Mutating a minibinder against a DUF4123 domain-containing protein

The target is a DUF4123 domain-containing protein from Rhodanobacteraceae.

Target sequence: MRIVFKHEQQHIYAVLDGCMLAELPQRLQSSGCPCSCLFSGTLDPMLESAAPWLVELPAQAPFTRAILREVWNEHAGILLQTAAEIDLYTVRHHLRRFLRVSGPGGAPMLFRFYDPRAFRITVPRLRQADYKAFIGPLQGVFTEADDTVGALYFTADGAIEGQRLSFQLATTG

Starting binder sequence: MKLEDKYDPKYVKFFLNYFTEEELEEYFEEADKAYDKHGGDMFEAGEDIYNALRKKLSEDASEFLSASIINNAVIARH

Predicted structure:
Amino acid sequence: MRIVFKHEQQHIYAVLDGCMLAELPQRLQSSGCPCSCLFSGTLDPMLESAAPWLVELPAQAPFTRAILREVWNEHAGILLQTAAEIDLYTVRHHLRRFLRVSGPGGAPMLFRFYDPRAFRITVPRLRQADYKAFIGPLQGVFTEADDTVGALYFTADGAIEGQRLSFQLATTG
Amino acid sequence: MKLEDKYDPKYVKFFLNYFTEEELEEYFEEADKAYDKHGGDMFEAGEDIYNALRKKLSEDASEFLSASIINNAVIARH
Repeated sequence: MRIVFKHEQQHIYAVLDGCMLAELPQRLQSSGCPCSCLFSGTLDPMLESAAPWLVELPAQAPFTRAILREVWNEHAGILLQTAAEIDLYTVRHHLRRFLRVSGPGGAPMLFRFYDPRAFRITVPRLRQADYKAFIGPLQGVFTEADDTVGALYFTADGAIEGQRLSFQLATTG
Repeated sequence: MKLEDKYDPKYVKFFLNYFTEEELEEYFEEADKAYDKHGGDMFEAGEDIYNALRKKLSEDASEFLSASIINNAVIARH
């Protein structure tokens, strides 16, 4: 939508789910867009294929329009909005702090915040302090709405359930 | 009932590259039981699934698979 790209002094990133998008690492690495896997270390083949990827989506890049048309309302990821001075590696460092949480008995658990369905279920149940810390350095997070109309927009000082926006991705079909 | 009829068919298709249908059916059945056992608390249920998977799988695989399966079980109920 034009609302996502009307602010020339912002960065738009996506966190895309490798489980939902075939050959995602190869597609992103050949796109010319800055990108980085959110997992670290040596990954076995399943984890490598499944991993979530952070990608910067410049408003004018042809890849931006193509990938957004493919993924929106397909449960494949979320969009992040930042001020212009916030680079990809700052965003990656922040998100990685929230990828792993501890279960009640201490078990390591992956928080799949990049699945918009899980996001919409989990985020409204967070304590306000945890929600604010999660949004943190971001200006906002955009997700698909459950009725596929428009978007939900989440900000640190906004409603934890998100604000519904009229949202039309700028695609030429 | 097929797994694709209840759970996200893209996730099921993805995991069938790495696990048998019988293994996945077992894992998803365990997730449904854990979710009901904990009254819909996904973190308590996810921990049960993680611990069960650790009996058969590495730590990294268990962490990833438990999160993916419990998310699908939760999504299917909402």

All structures described here, and all gains, losses and ties, are computational estimates rather than measurements.

The first variant combines E44A in helix 3 of the binder with N71Q in helix 4, and predicted binding is stronger. A44 rests against target P104, as the glutamate did, but carries no charge. N71 lay against target R112; the longer Q71 also reaches target A118 and forms a hydrogen bond with target D115. The added reach may help, although the two mutations cannot be judged separately here. This variant becomes the current lead.

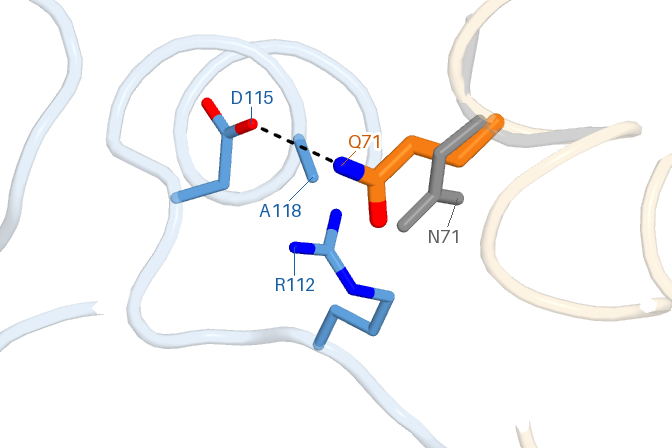
N71Q beside target R112, D115 and A118, with the old side chain in gray, the new one in orange and target residues in blue. The close-ups each come from a single predicted structure, whose polar contacts are dashed; the discussion ignores those that don't recur across predictions.

Q71H, in the same part of helix 4, leaves predicted affinity about the same. The histidine ring still meets target R112 and A118 but gives up target D115, which suggests that the hydrogen bond to that aspartate is dispensable. The current lead keeps Q71.

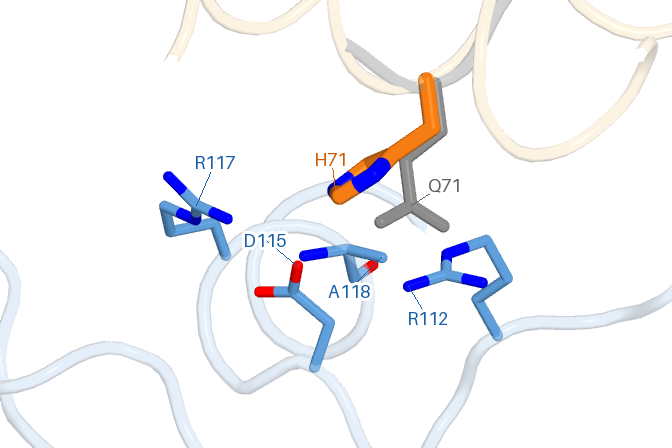
Q71H with target R112, D115, R117 and A118.

With Y11R in helix 1 and A67E in helix 4, predicted affinity falls. Y11 lay against target C19, M20 and R112 and formed hydrogen bonds with target D17 and R112. Of these partners, arginine keeps only its packing on M20. It gains a salt bridge to target D115, but brings positive charge close to target R112 and R117. E67, meanwhile, loses alanine's contact with target R112 and sets a carboxylate against the nonpolar target L110. Either mismatch could be responsible, and neither mutation is kept.

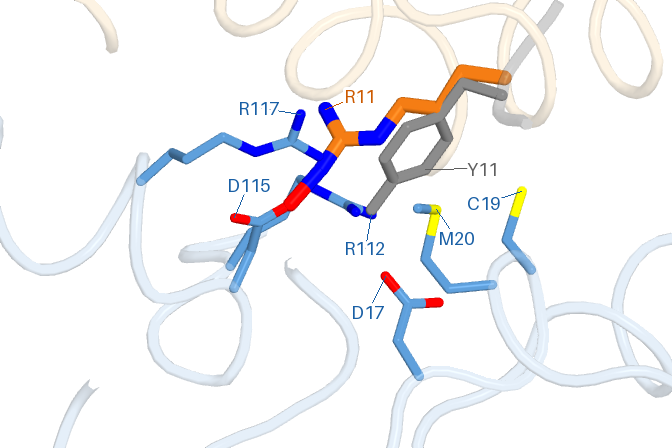
Y11R with target D17, C19, M20, R112, D115 and R117.

A61V and E63I, both in helix 4, give a variant that is superior by the score. A61 only grazed the target, whereas valine fits against target D44 and M46. I63 surrenders the glutamate's salt bridge to target R100 but stays against the target strand residues P108, M109 and L110, a nonpolar surface that plausibly suits isoleucine better. Binder F64 also picks up target F39. Both mutations enter the current lead, with their separate contributions unknown.

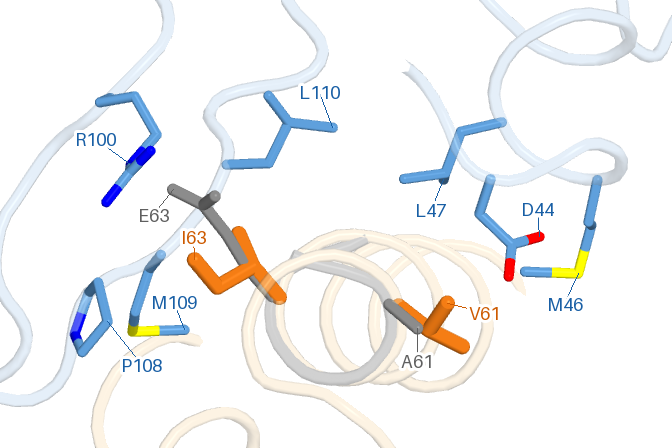
E63I and A61V with target D44, M46, L47, R100, P108, M109 and L110.

Pairing D5E, in the binder's opening loop, with Q71N in helix 4 makes no clear difference to predicted binding. Neither acid at position 5 has a lasting contact with the target. In the model of the current lead, Q71 now forms hydrogen bonds with target R112 and the backbone of target L110; asparagine simply lies against R112. The tie casts doubt on glutamine as the source of the first variant's gain. The current lead is unchanged.

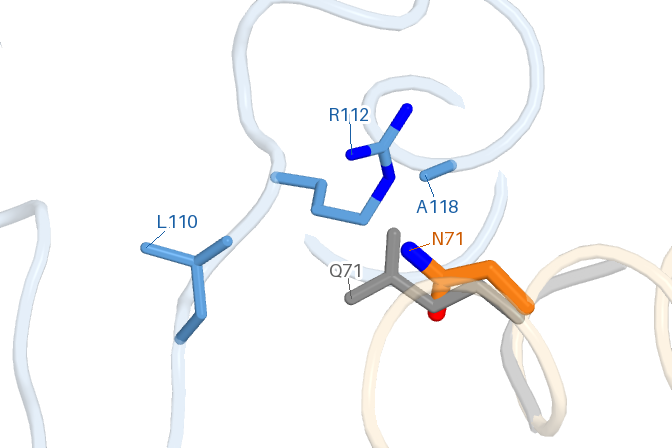
Q71N with target L110, R112 and A118.

The next variant carries D8K in the opening loop and D60A in helix 4. Predicted binding is much weaker. D8 formed a salt bridge with target R117, while the lysine turns to target M20 and E74, and binder K10 loses its own salt bridge to E74. Binder F14 and F15 also lose contacts. Position 60 only brushes target L47 before and after, so the charge reversal at position 8 is the likelier cause, though it is not tested alone. Both mutations are discarded.

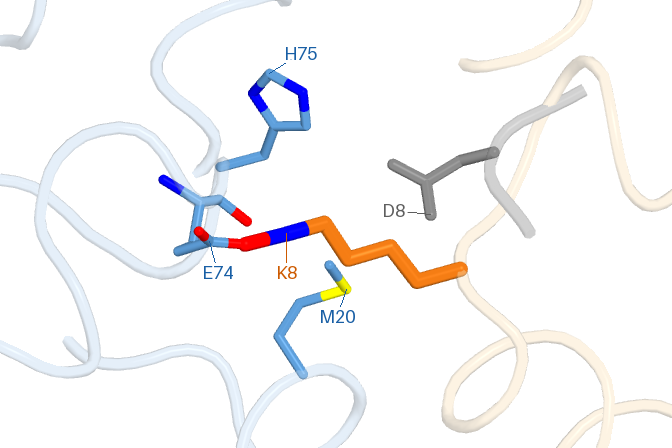
D8K with target M20, E74 and H75, with the old binder superimposed on the new pose.

S62A in helix 4 is neutral by the score. Neither serine nor alanine makes steady contact with the target, so removing the hydroxyl appears to cost the interface nothing. The current lead retains S62.

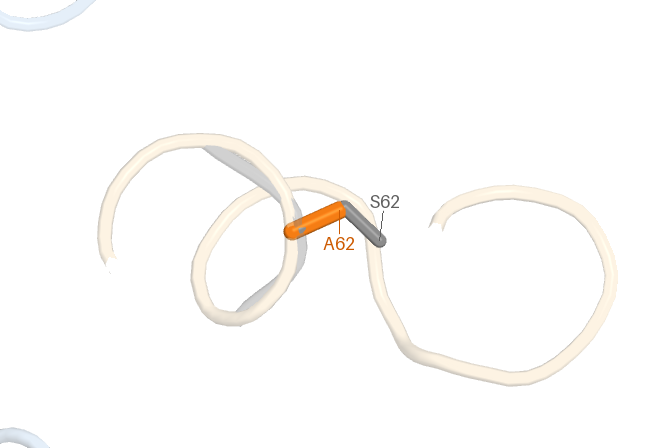
S62A, with no target residue near enough to be drawn.

When Y11K and Y18T are made together in helix 1, predicted affinity falls sharply. K11 hardly reaches target C19 and reproduces none of the tyrosine's hydrogen bonds to target D17 and R112. T18 no longer meets target M46, and binder F15 and F19 lose that methionine too. A flexible lysine and a short threonine seem poor substitutes for two broad aromatic rings, and both tyrosines stay.

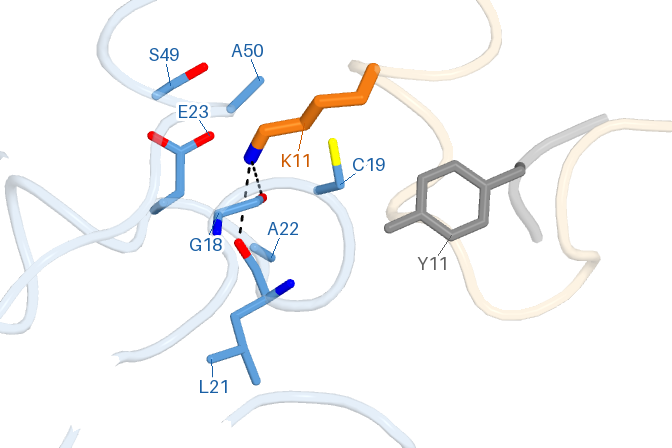
Y11K near target G18, C19, L21, A22, E23, S49 and A50, with the old binder superimposed on the new pose.

Y18Q in helix 1, combined with Q71S in helix 4, is far inferior by the score. Q18 makes only glancing contact with target M46, which the tyrosine covered. S71 loses the hydrogen bonds to target L110 and R112 and scarcely reaches the arginine. Binder Y11 also loses its hydrogen bond to target D17. Y18 has now been replaced in two much poorer variants, which points to a role for its ring, although each had a second mutation. The current lead stands.

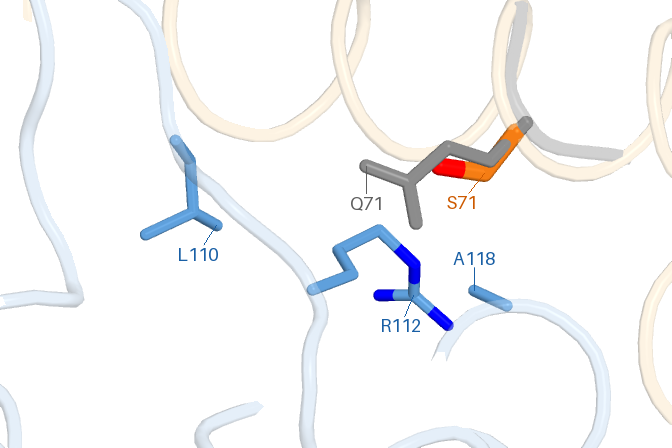
Q71S with target L110, R112 and A118.

G46A adds a methyl group to helix 3, and predicted affinity holds steady. Like glycine, alanine is only just within reach of target M109. The methyl seems to be accommodated without adding useful packing, and it is not adopted.

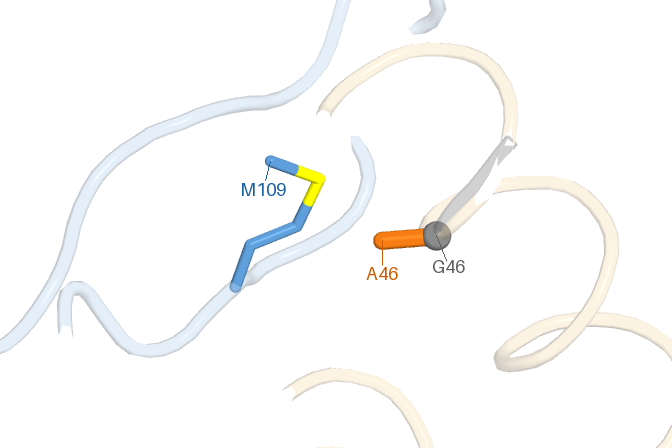
G46A with target M109.

F19Y, in the loop after helix 1, is tried with Q71N in helix 4. Predicted binding is essentially unchanged. Y19 largely lets go of target M46, as do binder F15 and V61, and N71 again keeps only its packing against target R112. These particular contacts with the methionine therefore appear to matter little. Neither mutation is carried forward.

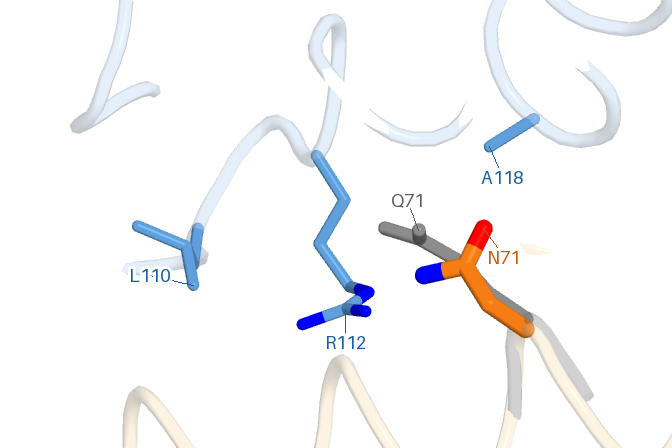
Q71N with target L110, R112 and A118.

E4M, in the opening loop, ties with the current lead by the score. Neither residue settles against the target, so the nonpolar methionine has no target surface to cover. E4 remains.

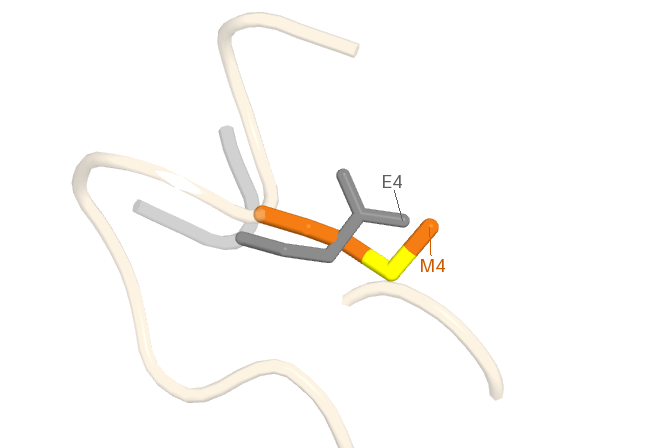
E4M, which has no target residue close enough to show.

With E47F in helix 3 and S68D in helix 4, predicted binding is far weaker. E47 lay along the target turn from G103 to A107, forming hydrogen bonds with the backbone of G105, G106 and A107. A carboxylate is well suited to the exposed backbone NH groups of such a turn. Phenylalanine still touches target P104 and A107 but cannot make these bonds, and binder Y50 loses A107. D68 gains a salt bridge to target R112, which serine only skimmed. The lost backbone bonds are the most plausible cause, though D68 may share the blame. Both mutations are dropped.

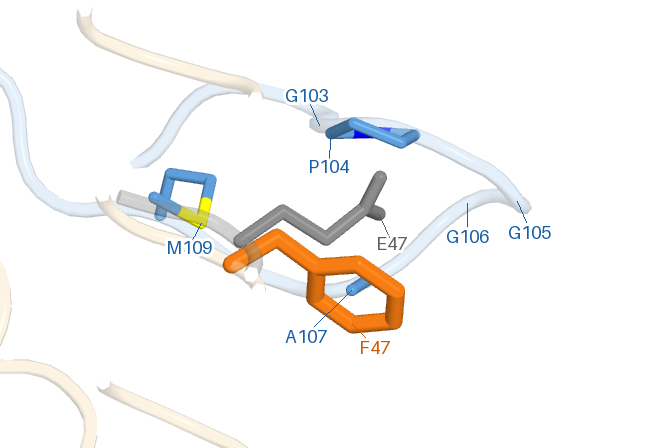
E47F with target G103, P104, G105, G106, A107 and M109.

F15R in helix 1 and F64W in helix 4 together produce a large fall in predicted affinity. F15 rested on target M46; arginine leaves it and sits near the like charge of target R112. F64 occupied a mostly nonpolar site formed by target C19, F39, M46, L47, A50 and L110. Tryptophan, despite its size, meets only F39, L47 and A50. Repulsion, a poorer fit or both may explain the result, and the current lead keeps both phenylalanines.

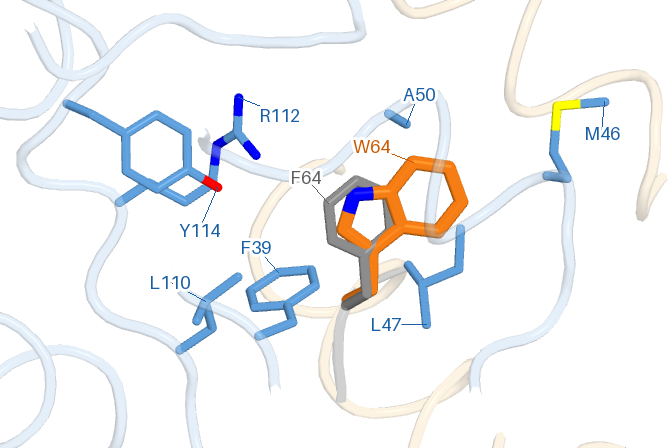
F64W with target F39, M46, L47, A50, L110, R112 and Y114.

V61E changes helix 4 alone, and predicted affinity rises. The local contacts do not explain this: valine's packing against target D44 and M46 is lost, and the glutamate sits near the like charge of D44. Elsewhere, binder D8 meets target M20, binder K10 trades its salt bridge to target E74 for a hydrogen bond to the M20 backbone, and binder Y11 presses closer to target D17. A small shift of helix 1 may contribute. Valine's packing is evidently not required, and this variant becomes the current lead.

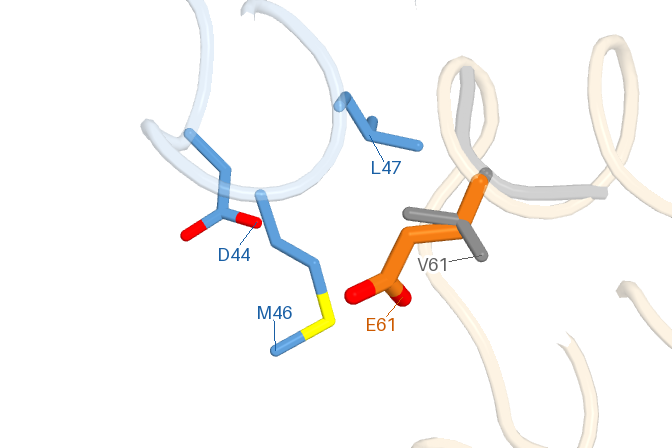
V61E with target D44, M46 and L47.

L57Y, in the loop before helix 4, accompanies Q71N in that helix, and the variant is level by the score. Position 57 has no steady target partner with either side chain. Q71 here lies against target R112 and A118, and asparagine keeps only R112. A new hydrogen bond from binder Y35 to target R125 brings no net benefit, so the current lead is retained.

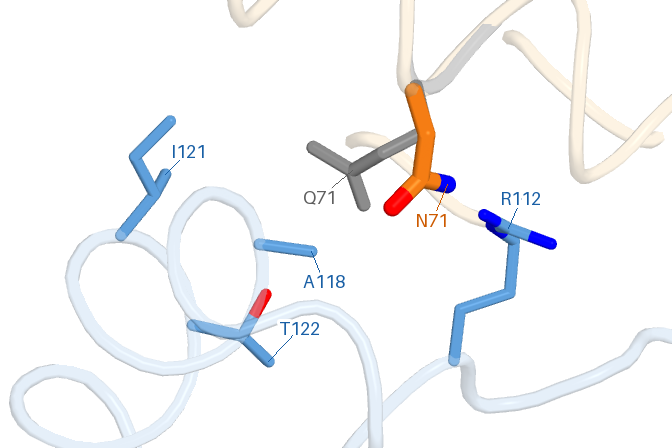
Q71N with target R112, A118, I121 and T122.

For E61Q and A67L, both in helix 4, predicted binding is about the same. Q61 replaces the charge repulsion with a hydrogen bond to target D44. L67 gives up target R112 but spreads across target M109, L110 and F111, and binder I63 gains a backbone hydrogen bond to L110, while binder F43 loses M109. Contacts that look more favorable thus need not improve the prediction. Neither mutation is kept.

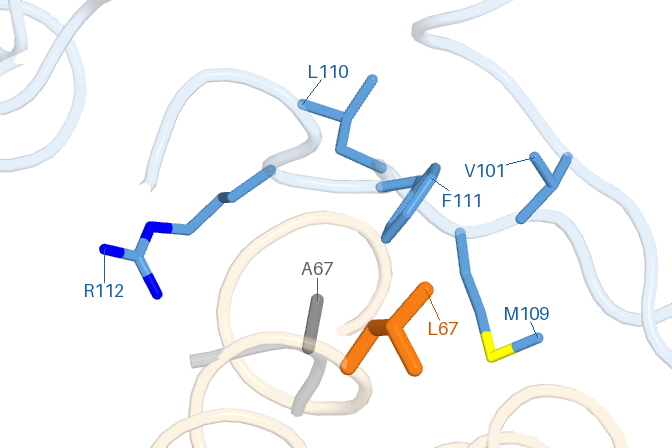
A67L with target V101, M109, L110, F111 and R112.

K10Q in helix 1 and F43Y in helix 3 leave predicted affinity little changed. Q10 remains against target M20 without lysine's hydrogen bond to its backbone. Y43 still covers target V101 and M109 but no longer reaches target F111. Preserving the main packing at both positions seems sufficient, and the current lead stays as it is.

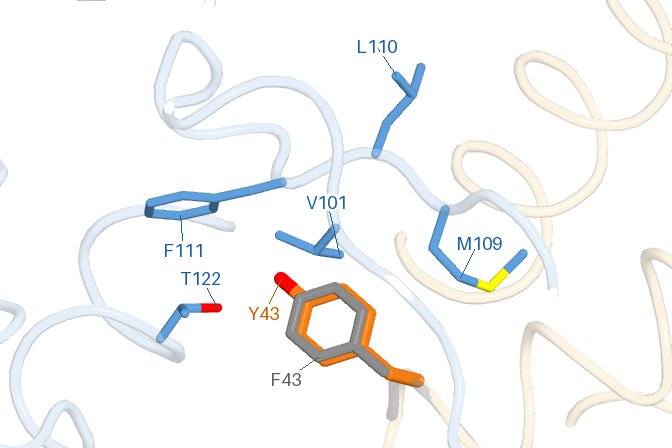
F43Y with target V101, M109, L110, F111 and T122.

The best design overall is the one reached with V61E. It differs from the start by E44A, A61E, E63I and N71Q, is far superior by the score, and has a confidently predicted interface.

Final binder sequence: MKLEDKYDPKYVKFFLNYFTEEELEEYFEEADKAYDKHGGDMFAAGEDIYNALRKKLSEDESIFLSASIIQNAVIARH

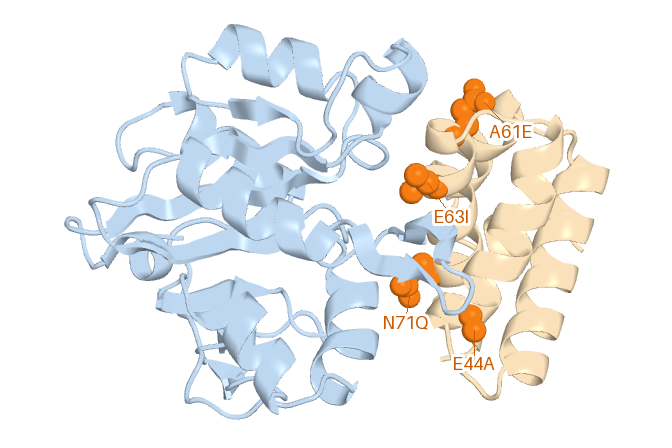
The final complex, with the target in pale blue, the binder in pale orange and the side chains that differ from the start as orange spheres.

The predictions favor a binder that covers this target's nonpolar patches with aromatic rings and anchors them with well-placed polar groups. Because every losing variant carried two mutations, the needs of individual positions are inferences. Around helix 1, the favored pattern is an acid at position 8 facing target R117, tyrosine at 11 bonding to target D17 and R112, and aromatic rings at 14 and 18 against target M46. In helix 3, it is glutamate at 47 for the backbone of target G105 to A107, phenylalanine or tyrosine at 43 over target V101 and M109, and the untested Y50 beside target A107 and P108. In helix 4, it is phenylalanine at 64 against target F39, L47 and A50.

The gains came with alanine at binder position 44 and isoleucine at 63, each facing a target proline, and with glutamate in place of valine at 61. Position 71 accepts glutamine, asparagine or histidine, position 67 accepts alanine or leucine, and the changes tried at 4, 5, 57 and 62, away from the interface, make little difference. The predictions argue against positive charge at 8, 11 or 15, against replacing the tyrosines at 11 and 18 with nonaromatic residues, against enlarging F64, and against trading the backbone hydrogen bonds of E47 for nonpolar bulk.